# A nanobody against a Deinococcus restriction endonuclease

Target, a restriction endonuclease from Deinococcus (possibly a single domain): MQLNDQLVTEYKSESQRARIMTEYWVGSHIACPRCQGTLTPLSNNARGADFSCANCTQRFQLKSYRGKSKSKLIGAEYRTTLKTHLSEDAPDLLVLRFQRDLTVNEVIHYRKDDICEHHILPRKPLGPNARRAGWQGCMLDLSSIPGTMIFPLIH

Starting nanobody, numbered sequentially along the chain, as is the target: QVQLQESGGGLVQPGGSLRLSCAASGSTFGGNSMGWYRQTPGNQRELVATIFVFGTEIYADSLKGRFTISRENAENTVYLQMNSLKPEDTAIYYCKYRLLSSSNSVLSYWGQGTQVTVSS

Co-folded model of the target and the binder:
């Protein structure tokens, strides 16, 4: 099962192309891993989440990457990620891995209840010469978090 | 099995200071986040401050500069220094403790709360 690159013919950024393709694919193929309801896309203004379930209201953040399996993923801005994690409506995490030929290998669900601050690692802030000097990202360390493969379906 | 004991609340005049403390006891491990929340009647608990395992401090925006969170890791104790207190700071203050269990489950614990009253 493949991502659809016809959705992104006018985009140059590899990360933006991946985001659009993977969000569309998840909304089309993945049921809510908590309750099997419909995942509804959220607007770009809903920081910290990309989907919510129409049935149970659980929010989900989607992260994607290409290539071989990884346990550490680049996250968003560190302080905002911590604030979102502290919120009552903190999102679960969906991690989608795909290949250069756009084949979707797997989607893994991580429950927010299993994510601790130890898994949200601060990265070095951008230096004074960077376009966004002082901005600090995070690294998500998933190596010790139990994840559930929700795609492909396993008999 | 973690128990939290808050202390340091009480009555204080506007402009005064208080220092809250929260000690965690029971089966605790290193590498935990601790924080303070507050609640007024008829409202939800709101974040006051949290200190995370890697030392980052997050404060509610309205409290910047007046409150300072600190932590004694060896004692599993978190403190909240509250300066320049205002009547709107009157609330029950709750300690929250989050830890990663030996089974990699995230557990959250709340204290019983301590009353802070700011009035002339």
């Amino acid at each position: 099962m493949q991502l659809n690159d016809q959705l992104v013919t006018e985009y140059k950024s590899e990360s933006q192309r991946a985001r659009i393709m993977t969000e569309y694919w998840v909304g089309s193929h993945i049921a809510c891993p908590r309750c099997q309801g419909t995942l509804t896309p959220l607007s770009n203004n809903a920081r910290g989440a990309d989907f919510s379930c129409a049935n149970c209201t659980q929010r989900f953040q989607l992260k994607s990457y290409r290539g071989k399996s990884k346990s550490k993923l680049i996250g968003a801005e560190y302080r905002t990620t911590l604030k979102t994690h502290l919120s009552e409506d903190a999102p679960d995490l969906l991690v989608l891995r795909f290949q250069r030929d756009l084949t979707v290998n797997e989607v893994i669900h991580y429950r927010k209840d299993d994510i601790c601050e130890h898994h949200i690692l601060p990265r070095k802030p951008l230096g004074p010469n960077a376009r966004r000097a002082g901005w600090q990202g995070c690294m998500l360390d998933l190596s010790s978090i139990p994840g559930t493969m929700i795609f492909p379906l396993i008999h | 099995q973690v128990q939290l004991q808050e202390s340091g609340g009480g009555l204080v005049q506007p402009g005064g200071s208080l220092r809250l403390s929260c000690a965690a006891s029971g089966s605790t491990f290193g590498g935990n986040s601790m924080g303070w929340y507050r609640q007024t009647p008829g409202n939800q608990r709101e974040l006051v401050a949290t200190i995370f395992v890697f030392g980052t401090e997050i404060y509610a925006d309205s409290l910047k500069g007046r409150f300072t969170i600190s932590r004694e890791n060896a004692e599993n104790t978190v403190y909240l220094q509250m300066n320049s207190l205002k009547p709107e700071d009157t609330a029950i203050y709750y300690c929250k403790y989050r830890l990663l269990s030996s089974s990699n489950s995230v557990l959250s614990y709340w204290g019983q709360g301590t009353q802070v009253t700011v009035s002339s």

Every structure and every change in binding described here is computed, not measured.

## CDR1 and CDR2

If we introduce G31→F in CDR1 of the starting binder, should we expect it to improve?

Prediction: No, expect a decline. The mutation puts a large aromatic ring on a flexible glycine position. Neither version settles into a reliable position on the target, so contacts cannot explain the result. The starting design remains the running best.

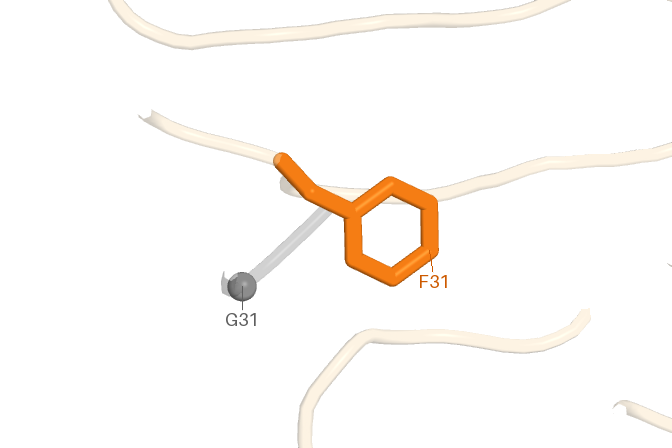
G31→F, with the old binder laid onto the new pose; close-ups show the old side chain gray, the new one orange and target residues blue, though none is near enough to draw here. Each close-up shows one of several predicted models, with close polar atoms joined by dashes; only those that persist from model to model count as bonds in the text.

Is the binder improved by F54→T in CDR2?

Prediction: It appears so. The binder now takes a well-defined pose, in which T54 hydrogen-bonds to the target's helical E117. A small side chain with a hydroxyl plausibly suits this carboxylate better than a nonpolar ring does. This mutant becomes the running best.

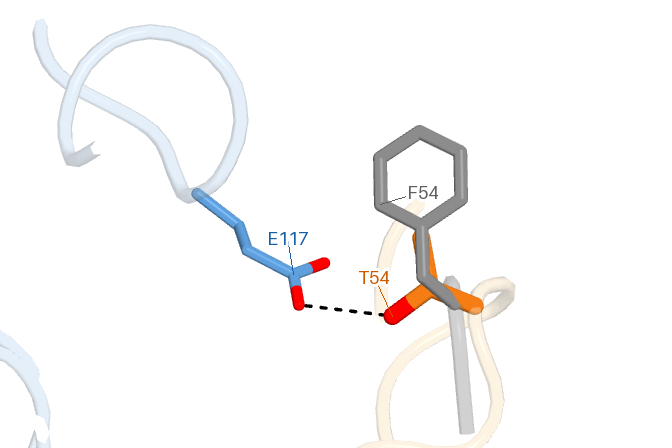
F54→T and target E117, with the old binder laid onto the new pose.

Is it correct to say that the I58→W mutant, altered in CDR2, outperforms the running best in predicted binding?

Prediction: Incorrect; it underperforms. I58 rests against R79, L82, K83 and L86 on a target helix, where leucines and the carbon stems of basic side chains offer a nonpolar surface. With tryptophan the pose becomes uncertain, perhaps because its rigid double ring is too large. I58 stays.

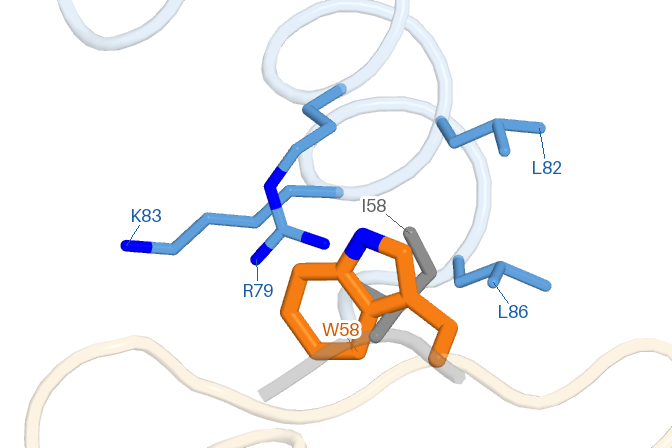
I58→W beside target R79, L82, K83 and L86.

Could F52→Y in CDR2 weaken the modelled interaction with the target?

Prediction: Yes, it likely weakens it greatly. The F52 ring lies against the target's L82, L86 and E117. Tyrosine adds only a hydroxyl, yet no dependable pose remains. That polar group may be crowded or poorly accommodated near the leucines, so F52 is kept.

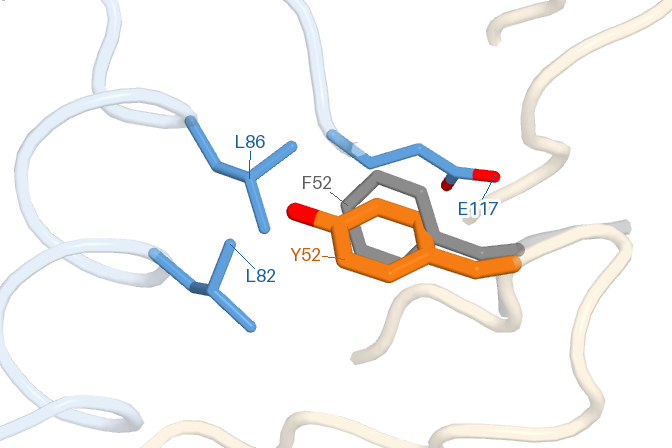
F52→Y beside target L82, L86 and E117.

## CDR2 and CDR3

Describe the change in predicted affinity resulting from I58→Q in CDR2 together with R98→Y in CDR3.

Prediction: Affinity falls sharply. Glutamine brings a polar amide to the nonpolar surface that I58 covers. Tyrosine removes the arginine that hydrogen-bonds to the target's H85 and the backbone of I115. The mutant has no clear pose, and either mutation could be responsible. Neither is kept.

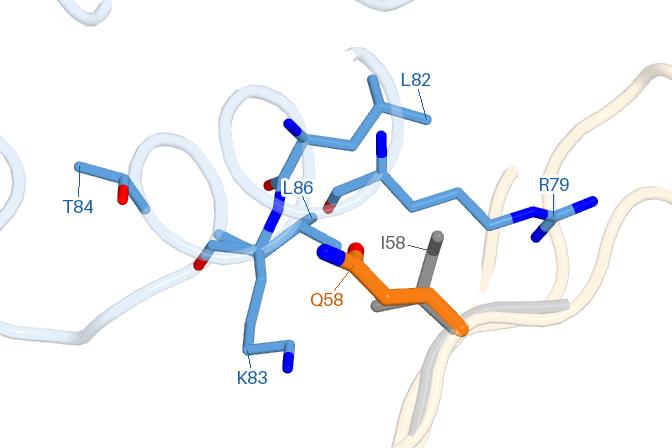
I58→Q with target R79, L82, K83, T84 and L86, the mutant laid onto the earlier design's pose.

Hypothetically, would I58→Y make the binder's predicted binding worse or better?

Prediction: Much worse. Isoleucine's snug contact with target R79, L82, K83 and L86 again gives way to an uncertain pose. Tyrosine is smaller than tryptophan, so bulk alone is an incomplete explanation. The site seems to prefer a branched aliphatic shape to a flat ring with a polar group. I58 remains.

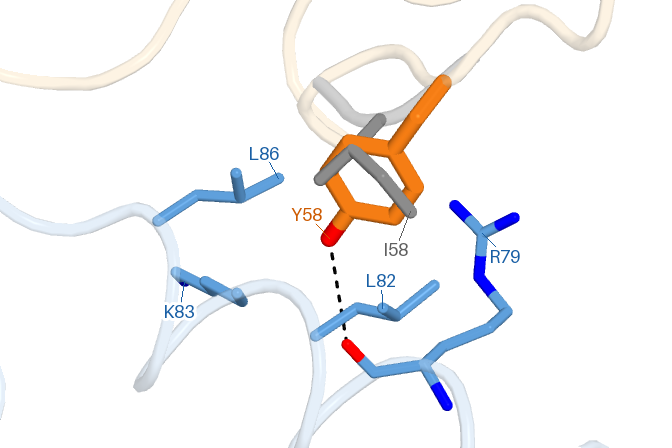
I58→Y beside target R79, L82, K83 and L86.

If we introduce F52→H, should we expect the binder to improve?

Prediction: No, expect a steep decline. Histidine offers a smaller, more polar ring where phenylalanine meets the target's L82, L86 and E117, and the binder is no longer reliably placed. Taken with tyrosine, this suggests that aromaticity is not enough and the ring should be nonpolar. F52 stays.

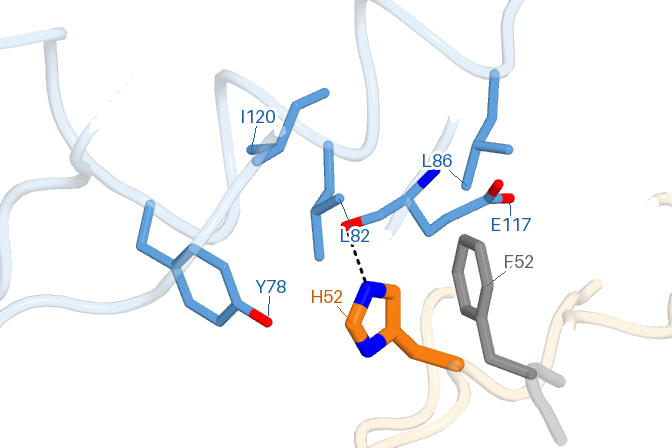
F52→H among target Y78, L82, L86, E117 and I120.

Is the binder improved by T50→L in CDR2 combined with L100→K in CDR3?

Prediction: It appears not; binding worsens greatly. In the running best, T50 sits against the target's L86 and L100 against its H118. The mutant lacks a trustworthy pose. Leucine might crowd the first site, or lysine's charge might suit the second poorly, but the pair cannot be separated. Both are dropped.

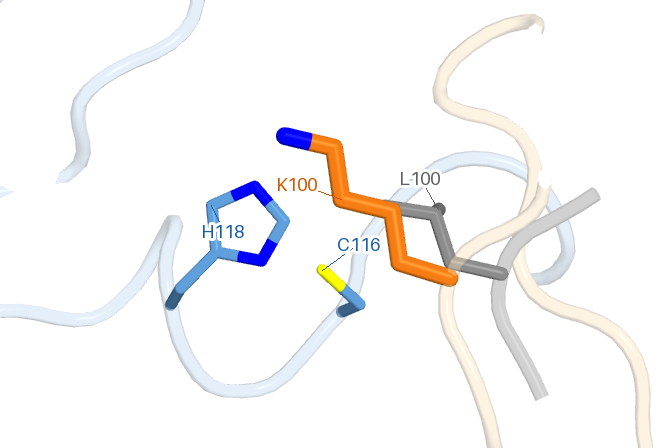
L100→K beside target C116 and H118.

Is it correct to say that the N104→G mutant, altered in CDR3, outperforms the running best in predicted binding?

Prediction: Correct; it outperforms the reference by a wide margin. N104 only grazes the target's D114 and S144, and G104 makes no lasting contact. Elsewhere, the binder's framework R45 gains a salt bridge and a backbone hydrogen bond with target E88. Meanwhile R98 loses its bond to the I115 backbone, and L100 leaves H118.

Glycine's small size and backbone freedom may let CDR3 relax and the whole binder reseat. This mutant is the new running best.

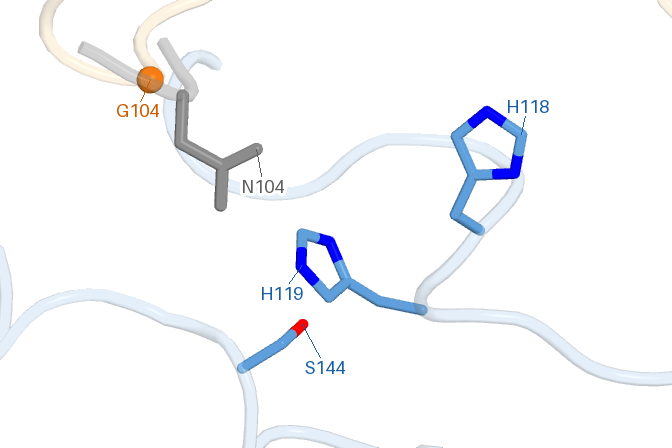
N104→G near target H118, H119 and S144.

Could I58→S weaken the modelled interaction with the target?

Prediction: Yes, it likely weakens it severely. I58 now nestles against target L82, K83 and L86, whereas the serine mutant has no settled pose. Serine is probably too short and polar to cover this surface. Larger and smaller replacements alike point to isoleucine's shape and hydrophobicity, and I58 is retained.

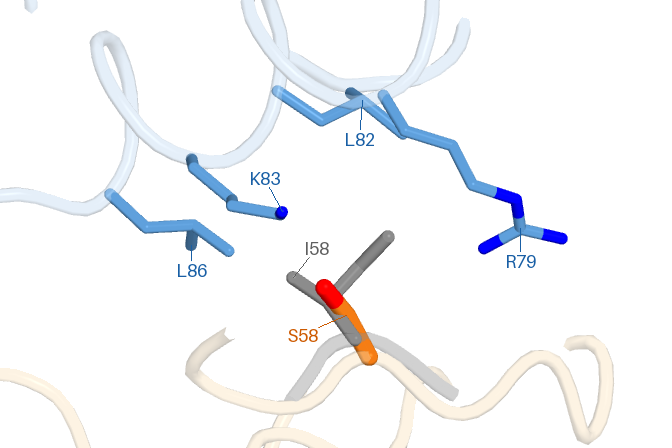
I58→S with target R79, L82, K83 and L86, the mutant laid onto the earlier design's pose.

## CDR3 and the other loops

Describe the change in predicted affinity resulting from S105→G in CDR3.

Prediction: Affinity falls. S105 hydrogen-bonds to the target's D114, while glycine merely brushes D113, D114 and M149. The binder's R45 also loses its backbone hydrogen bond to E88. New packing of binder Y37, L100 and W110 against target L86, H118 and E88, respectively, apparently fails to compensate. S105 stays.

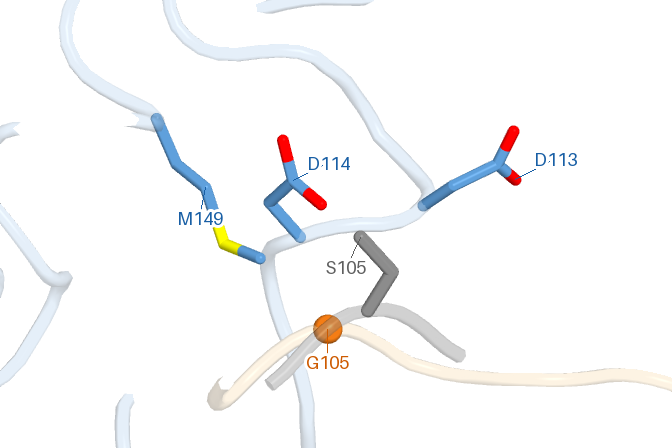
S105→G near target D113, D114 and M149.

Hypothetically, would E57→Y in CDR2 make predicted binding worse or better?

Prediction: Neither, to any meaningful degree. Both residues hydrogen-bond to the target's R79 through their own backbone, which probably explains why such different side chains perform alike. The running best keeps E57.

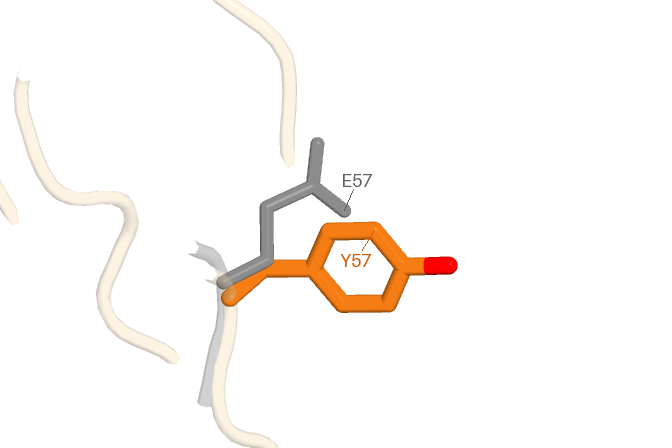
E57→Y, with no target residue close enough to be drawn.

If we introduce N32→L in CDR1 and S103→T in CDR3, should we expect the binder to improve?

Prediction: Yes, improvement is expected. N32 has only a glancing contact with the target's E117, but L32 packs against it, and the binder's R98 gains a salt bridge to the same glutamate. T103, like serine before it, just skims target P146 and M149.

Leucine may shelter the new ion pair from water, though neither mutation is tested alone and neither can claim the gain. Both enter the running best.

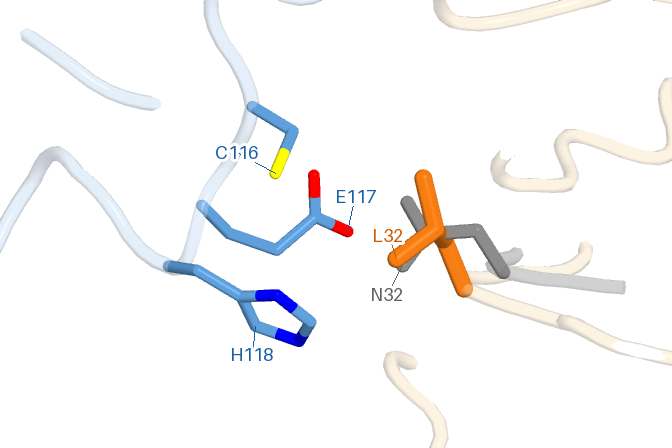
N32→L beside target C116, E117 and H118.

Is the binder improved by S105→A?

Prediction: It appears not; binding worsens. Alanine is serine without the hydroxyl, so the hydrogen bond to target D114 disappears, leaving faint contact with D113, D114 and M149. Since glycine also fares worse, the hydroxyl looks like the useful feature at this acidic patch. S105 is kept.

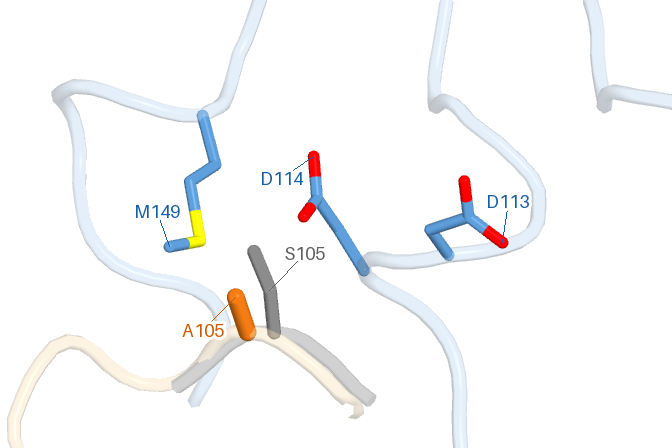
S105→A near target D113, D114 and M149.

Is it correct to say that the mutant with S33→T in CDR1 and G104→L in CDR3 outperforms the running best in predicted binding?

Prediction: Incorrect; it underperforms badly. Position 33 stays at the fringe of target E117 with either residue. G104 lightly touches target D113, D114 and M149, whereas L104 presses against P146. However, the binder's S105 loses its hydrogen bond to D114, and R98 its packing against L86.

A bulky residue at 104 may displace CDR3, consistent with the earlier benefit of glycine, but a role for S33→T cannot be excluded. Neither is kept.

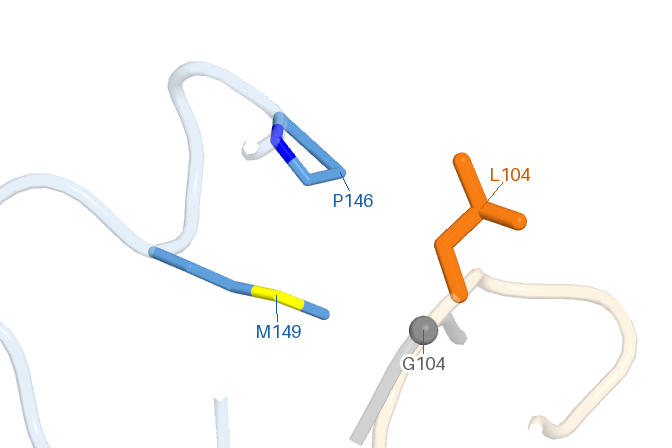
G104→L near target P146 and M149.

## The interface as a whole

The overall best carries N32→L, F54→T, S103→T and N104→G. It has a well-defined modelled interface and is predicted to bind far better than the start.

Final sequence: QVQLQESGGGLVQPGGSLRLSCAASGSTFGGLSMGWYRQTPGNQRELVATIFVTGTEIYADSLKGRFTISRENAENTVYLQMNSLKPEDTAIYYCKYRLLSSTGSVLSYWGQGTQVTVSS

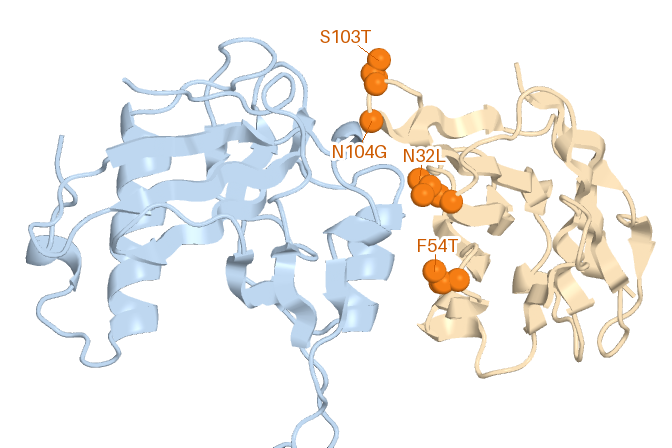
The final complex, with the target pale blue, the binder pale orange and side chains that differ from the start as orange spheres.

The predictions favor nonpolar cover for the target helix bearing L82 and L86. That means phenylalanine at binder position 52 and isoleucine at 58, supported by L47 and T50. Around this core, binder Y37 hydrogen-bonds to the backbone of L86, and D61 and R45 form salt bridges with target K83 and E88. Position 57 reaches R79 through its backbone and accepts glutamate or tyrosine.

Near the target's acidic residues, the predictions favor R98 paired with E117, L32 alongside, and a serine hydroxyl at 105 for D114. Binder V106 adds a backbone hydrogen bond with D113 and packs against D113 and C116. Glycine is preferred at 104, and threonine over phenylalanine at 54, although T54's early bond to E117 is not among the final contacts.

They disfavor polar rings at 52, aromatic or small polar residues at 58, removal of the hydroxyl at 105 and, less certainly, bulk at 104.